The target is a DegV domain-containing protein from Oceanithermus.

Target sequence: MAKDEIIGVVTDPGSSLTPEAARRKGVLLLDPTAPLEPQYRRLLEHFDRLLSLHASPELCPMHDAAAQAAAGLADRVRVVDTRLGSAGLGAAALRAAEWIAHGADEKETLREIERLAHEGRFFLLTHDLSQLVENRMLPPLVGRFGQALGHWALIGLEKGRFQAPRPVRDAKLLSTIAGLLKRRYGPLRLRVRATFGDLPDEVRGRLKEALARELHLEAGTLAPMDPVARMRVGDHALAVFAYPV

Starting minibinder sequence: MILTYEDLFAIIEKGRQLKKEAEENGSVEIDGKTYKAEEDAKPPSLYFRMKMRQLFEEDDDEEEEEQ

Backbone model:
């Protein structure tokens, strides 16, 4: 049975949630440009407890900053390393808010977040191979030739760490994403969150169509790409996170 | 529906008010249903969850825009 506690779900801009989107689902966003502890204390004037969800510490410093800010509030603020990031962190925050809204307690909600980390799949796709070279994720010659050939790099996430990039031809970009998800999940019902950098607006519709052709989808979310992902892979990129429901 | 932080805080405080009302009057009515103070019902979190569930009851695709 759920405790009689009002739990707030908190995350940060690395989730790719905009302030409006977060408000639409009752998710609270920290402002990383201001001290975090006062932000927690303000929320705790109303909420009994907070679940504060952050990307893997391997991806950005936000989890550790939040944990330090909550050190004097440990009995009321649970700071969570989701082992996710970008579109995946956003999906975890939305899922946590949904579970709490339907009566889950903190423990049940944390289990669901862990399930997303284990069962979900994350893909980052970027055309900005020079950014990967700069971040030492590709050798310079590989980046130079790949860029000249119009290749994209596909990057997965496992155990909170980005994996080695794989090349993808531009013409196969969307079918590759759909194929990987179909191979992994088959007929399972999926939720998908996709985030987009500076790509043509039509790419959103084309991705949705490509996924719908191959997969059993529930309604998903589309969002601008978060600044953490953009810093890693550049602006000509997209991310996809999917998990079975 | 888009909730401001003030909207969220008001929902929380309404739930606490309803709990106090049930304790003082023996019962309180929420959305046509009576809750007794002596029952295992917990109006503050129940009211909050009822309102938050409404945010997830529609099965529509959503697009987020950068502010």
């Amino acid at each position: 049975m759920a405790k009689d506690e009002i739990i707030g779900v908190v995350t940060d801009p690395g989730s790719s949630l905009t302030p409006e989107a977060a408000r639409r689902k009752g998710v609270l966003l920290l402002d990383p440009t201001a001290p975090l502890e006062p932000q927690y204390r303000r929320l705790l004037e109303h909420f009994d407890r907070l679940l504060s969800l952050h990307a893997s510490p391997e991806l950005c410093p936000m989890h550790d900053a939040a944990a330090q800010a909550a050190a004097g509030l440990a009995d009321r603020v649970r700071v969570v390393d989701t082992r996710l990031g970008s579109a995946g962190l956003g999906a975890a925050a939305l899922r946590a808010a949904e579970w709490i809204a339907h009566g889950a307690d903190e423990k049940e909600t944390l289990r669901e977040i862990e399930r997303l980390a284990h069962e979900g799949r994350f893909f980052l796709l970027t055309h900005d191979l020079s950014q990967l070279v700069e971040n030492r994720m590709l050798p310079p010659l590989v980046g130079r030739f790949g860029q000249a050939l119009g290749h994209w790099a596909l990057i997965g996430l496992e155990k909170g760490r980005f994996q080695a990039p794989r090349p993808v031809r531009d013409a196969k970009l969307l079918s590759t994403i759909a194929g990987l998800l179909k191979r992994r999940y088959g007929p399972l019902r999926l939720r998908v969150r996709a985030t987009f950098g500076d790509l043509p607006d039509e790419v959103r519709g084309r991705l949705k169509e490509a996924l719908a052709r191959e997969l059993h989808l529930e309604a998903g979310t589309l969002a601008p790409m978060d600044p953490v992902a953009r810093m890693r892979v550049g602006d000509h990129a997209l991310a996809v996170f999917a998990y079975p429901v | 529906m888009i909730l401001t932080y003030e909207d969220l805080f008001a929902i929380i405080e309404k739930g606490r008010q309803l709990k106090k009302e049930a304790e003082e009057n023996g019962s309180v009515e929420i959305d046509g249903k009576t809750y007794k103070a002596e029952e295992d019902a917990k109006p503050p979190s129940l009211y909050f969850r009822m309102k938050m569930r409404q945010l997830f009851e529609e099965d529509d695709d959503e697009e987020e825009e950068e502010q």

All structures and outcomes here are computed predictions, and none has been tested experimentally.

## Variant 1: S27T

The mutation under evaluation is S27T, and the result is predicted to bind about as tightly as its parent, the starting design. Neither serine nor threonine at this binder strand position keeps contact with the target. Elsewhere, binder S45 loses a hydrogen bond to target D4 at no apparent cost. S27 stays, since only improvements are carried forward.

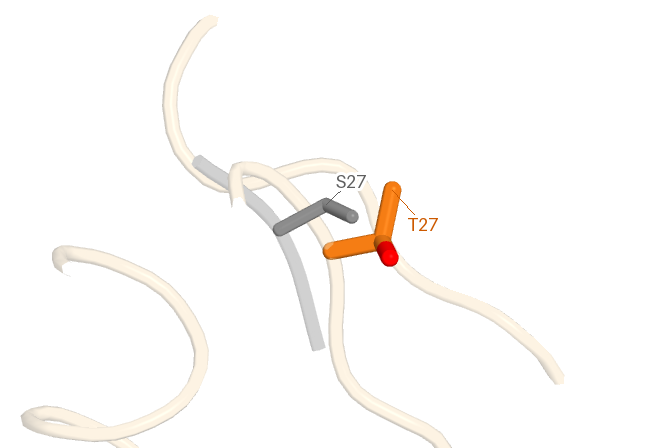
S27T, with the old side chain gray and the new one orange; target residues, blue in close-ups, are too distant to appear here. In every panel, a dashed line is a polar contact in that particular model; the text goes by what most predictions agree on, which may be fewer bonds.

## Variant 2: E64D

The E64D variant brings no predicted gain or loss. In the binder's acidic tail, E64 lies against target A21 and A223, forms a salt bridge with target R193, and shares a backbone hydrogen bond with target L222. The shorter aspartate only grazes L222, which suggests that those contacts contribute little.

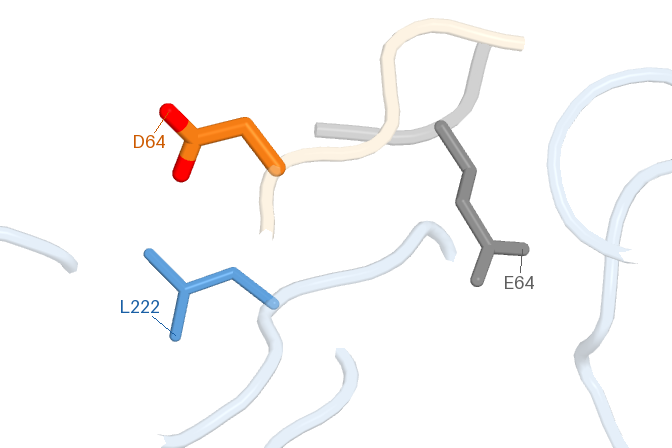
E64D near target L222, with the old binder overlaid on the new pose.

## Variant 3: E64S

The E64S variant is predicted to bind about as well as the parent. Serine gives up the charge as well as the reach of glutamate and holds no lasting target contact. Taken with E64D, this implies that the salt bridge to target R193 is dispensable, however convincing it looks.

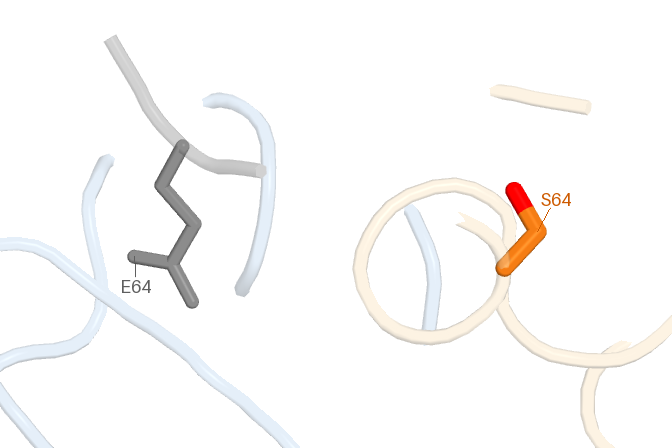
E64S, with the old binder overlaid on the new pose and no target residue close enough to show.

## Variant 4: Q67S

Following Q67S, the target is expected to be bound as well as by the parent. The binder's last residue, previously unengaged, now makes a backbone hydrogen bond to target T18. Binder L8, P44 and E66 also pick up target F47, I6 and A21, respectively. The added contacts bring no clear benefit, so Q67 stays.

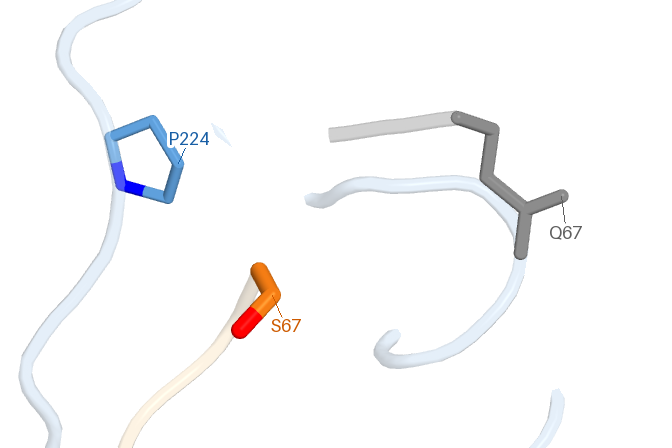
Q67S near target P224, with the old binder overlaid on the new pose.

## Variant 5: D7E

Here the mutation is D7E, and the modelled binding is about as tight as the parent's. Neither acid at this position in the binder's first helix engages the target, so a longer side chain with the same charge plausibly changes little. Binder L8 again picks up target F47.

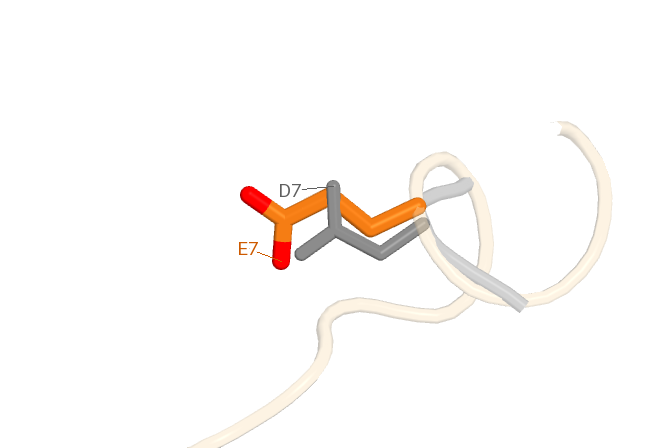
D7E, with no target residue close enough to show.

## Variant 6: F56S

The F56S variant is one to drop, with weaker predicted binding. In the parent, F56 extends from the binder's second helix to rest against target K25, A97, E98 and A101. With serine, the binder cannot be placed reliably on the target. The ring probably covers the alanines and the nonpolar stems of the charged residues, which a small polar side chain cannot do.

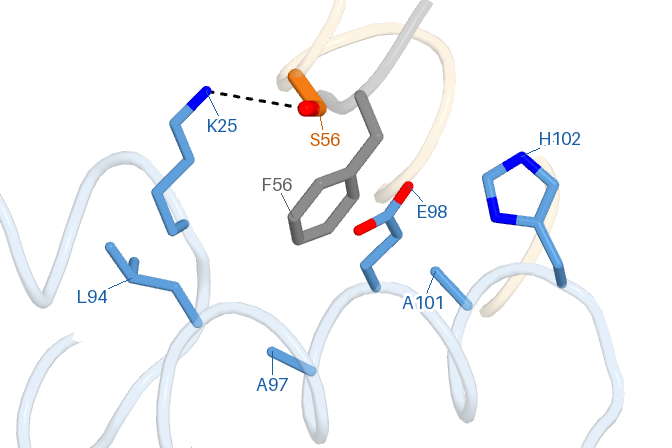
F56S with target K25, L94, A97, E98, A101 and H102.

## Variant 7: I12Y

The I12Y variant is predicted to bind far worse than the parent. Binder I12, on the first helix, nestles against target I6, H46 and F47, a largely nonpolar patch suited to a compact branched side chain. Tyrosine leaves the binding mode uncertain. The likely reason is that its long ring and hydroxyl do not fit there.

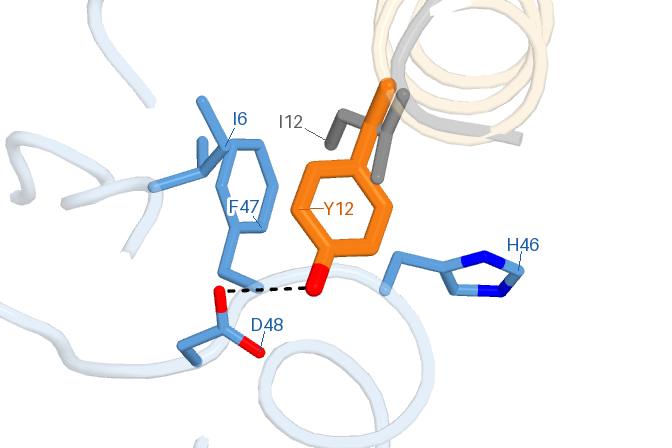
I12Y with target I6, H46, F47 and D48.

## Variant 8: Y5D

Following Y5D, the target is expected to be bound better than by the parent. On the binder's first helix, Y5 lies against target L28 and L43 and hydrogen-bonds to the backbone of target L29. Aspartate trades these contacts for a salt bridge with target R42.

The neighbors adjust too: binder L8 now reaches target L28, and binder F9 adds target R42 and F47. Meanwhile, binder I2, K42 and R49 lose their packing against target E20, D4 and A101, respectively. The gain may come from the new charge pair, from the helix seating better without the bulky ring, or from both. Y5D becomes the parent.

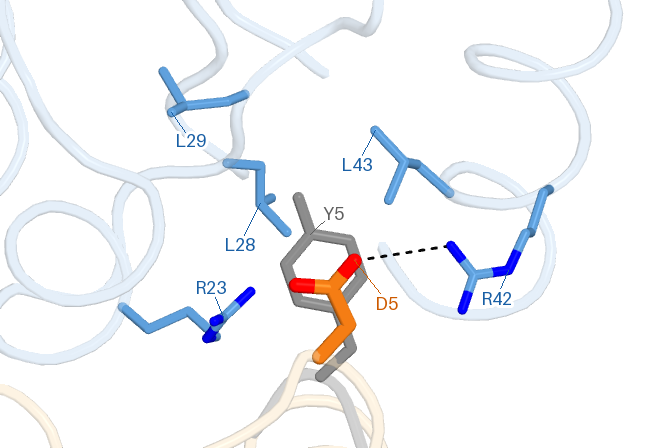
Y5D with target R23, L28, L29, R42 and L43.

## Variant 9: Q54E

With Q54E under evaluation, the binder is predicted to hold the target as tightly as the new parent does. Position 54 is on the binder's second helix, but neither glutamine nor glutamate there maintains a target contact. A salt bridge appears between binder E63 and target R204, another tail contact without evident benefit. Q54 stays.

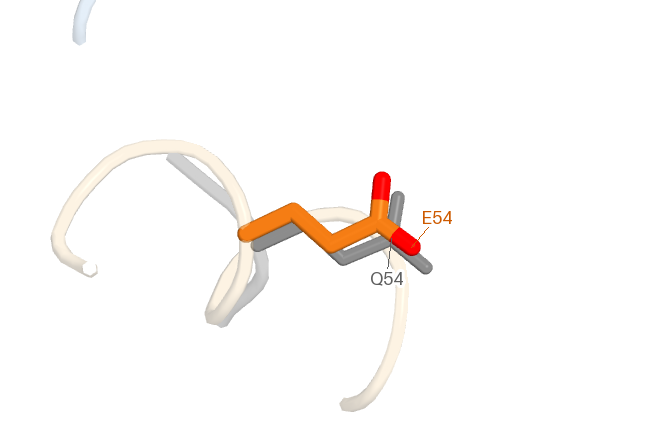
Q54E, with no target residue close enough to show.

## Variant 10: R49K

The R49K variant is dropped, as its predicted binding is weaker. In the parent's second helix, R49 only brushes target I100, A101 and G103, whereas lysine settles against A101. The charge is preserved and the packing looks no poorer, so the contacts do not explain the loss.

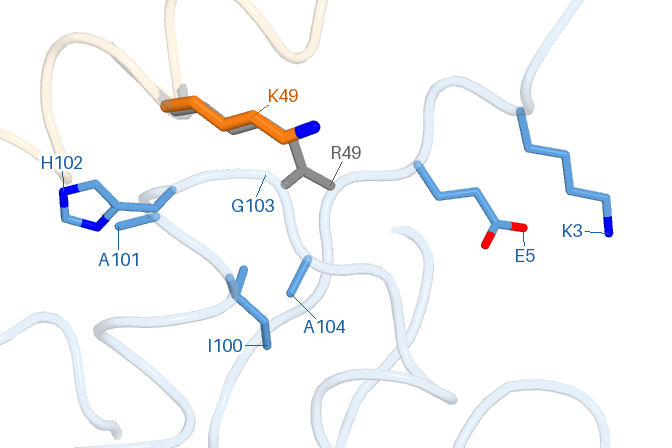
R49K with target K3, E5 and the stretch from I100 to A104.

## Variant 11: R49E

The R49E variant binds far worse in the prediction. Replacing arginine's light contacts around target A101 with an acid leaves no dependable binding mode. A negative charge may be unwelcome near the end of that target helix, where backbone carbonyls are typically exposed. Since lysine also falls short, arginine's reach or its guanidinium group probably matters along with its charge.

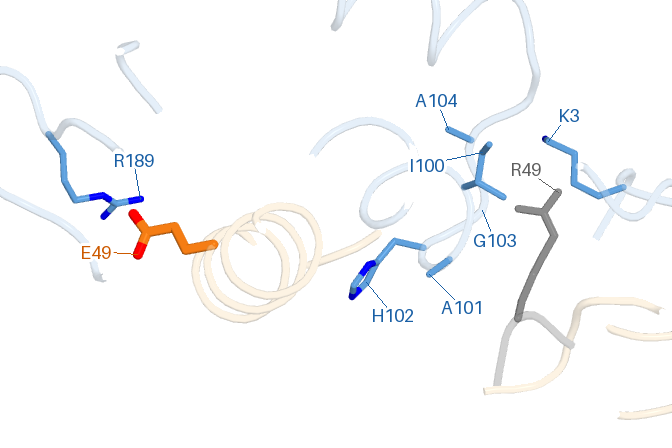
R49E overlaid on the parent's pose, with target K3, I100 to A104, and R189.

## Variant 12: R16K

Following R16K, the target is expected to be bound less well than by the parent. From the binder's first helix, R16 hydrogen-bonds to the backbone of target H46 and forms a salt bridge with target D48. Lysine merely skims target E45 and H46, presumably because its shorter, amine-tipped side chain cannot span both of arginine's partners.

Binder L8 also loses target G26. New contacts from binder E13 to target H46 and from binder K42 to target D4 do not compensate.

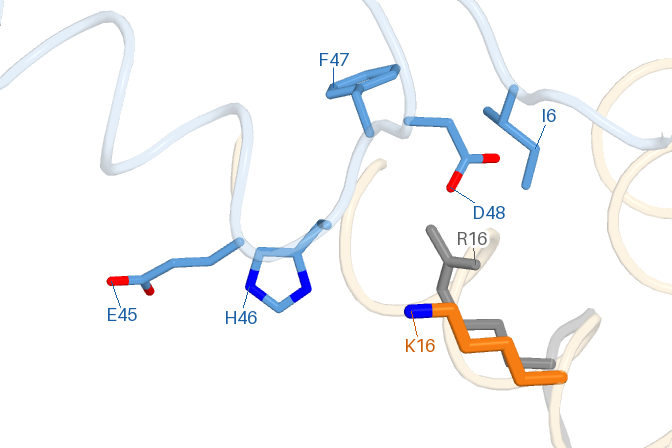
R16K with target I6, E45, H46, F47 and D48.

## Variant 13: D59S

The mutation this time is D59S, and the result is predicted to be a far looser binder than the parent. D59, in the loop after the binder's second helix, has only a glancing contact with target A219. Serine hydrogen-bonds to target K25, while the backbone of binder L55 loses its hydrogen bond to that lysine. The acid may help hold K25 in a useful position, though the parent's contacts hardly account for so large a loss.

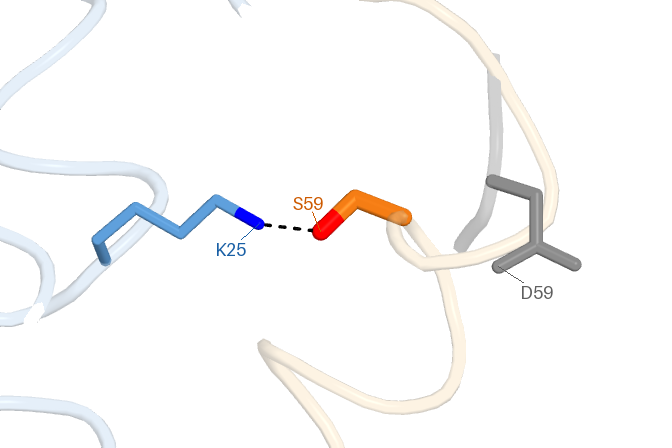
D59S near target K25, with the old binder overlaid on the new pose.

## Variant 14: P43I

The P43I variant is a keeper, with far better predicted binding. Neither proline nor isoleucine, near the start of the binder's second helix, makes a lasting target contact. Elsewhere, binder D5 gains packing against target L28, which seems too little to explain the improvement. Removing proline's backbone constraint may let the helices sit more favorably, but that is an inference. The parent now carries Y5D and P43I.

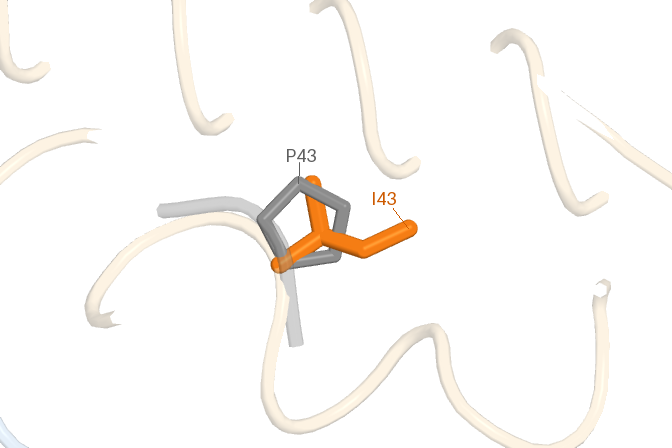
P43I, with no target residue close enough to show.

## Variant 15: F9Q

The F9Q variant is predicted to bind worse than this parent. F9, on the binder's first helix, fits against target R42, L43, H46 and F47, and glutamine retains only H46. Binder D5 and L8 also lose target L28 and G26, respectively, and the salt bridge from binder E6 to target R42 breaks. The broad nonpolar ring appears to seat this stretch of helix in a way that a flexible amide cannot.

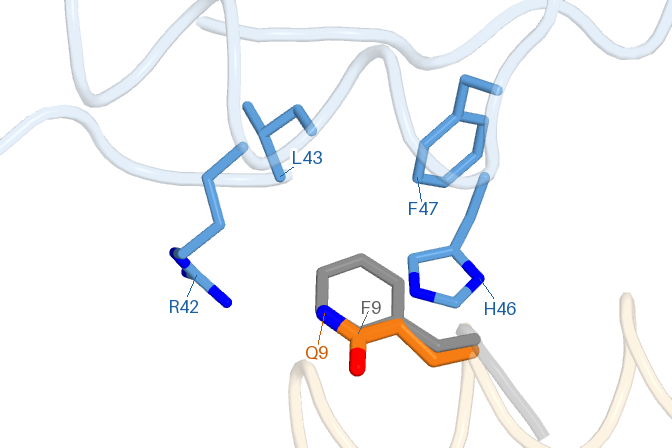
F9Q with target R42, L43, H46 and F47.

## Variant 16: E66H

Following E66H, the target is expected to be bound about as well as by the parent. Neither residue at this binder tail position stays in contact with the target, consistent with the tolerance at nearby positions. Binder S45 gains a hydrogen bond to the backbone of target K3, without a clear advantage. E66 stays.

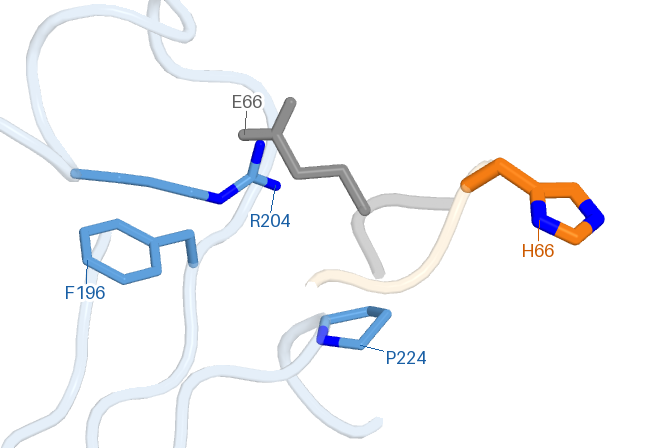
E66H with target F196, R204 and P224.

## The resulting design

The best design carries Y5D and P43I and is predicted to bind far better than the start, with a confidently modelled interface.

Final sequence: MILTDEDLFAIIEKGRQLKKEAEENGSVEIDGKTYKAEEDAKIPSLYFRMKMRQLFEEDDDEEEEEQ

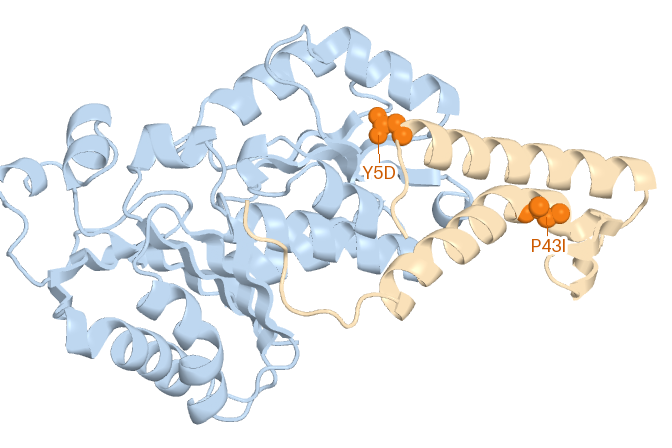
The final complex, with the target pale blue, the binder pale orange, and the Y5D and P43I side chains as orange spheres.

The predictions favor a binder that presents nonpolar side chains from two helices, with charged residues around them. On the first helix, an aromatic F9 and a compact I12 cover the target patch formed by I6, L43, H46 and F47. On the second, a large nonpolar F56 covers target K25, A97, E98 and A101. Binder L8, F48, M52, R53 and L55 add packing, though none is tested by mutation.

Around that core, the predictions favor aspartate at binder position 5, joining binder E6 opposite target R42, and arginine at 16 for target H46 and D48. They also favor arginine at binder position 49 and aspartate at 59, which pairs with target K25 in the final model. Isoleucine is preferred to proline at binder position 43, even without a direct contact.

The changes to avoid, by these predictions, are polar replacements for binder F9 or F56, a bulky ring at 12, lysine at 16 or 49, an acid at 49, and loss of the acid at 59. The mutations tried at binder positions 7, 27, 54, 64, 66 and 67 make little predicted difference, even when they create or remove an attractive-looking contact.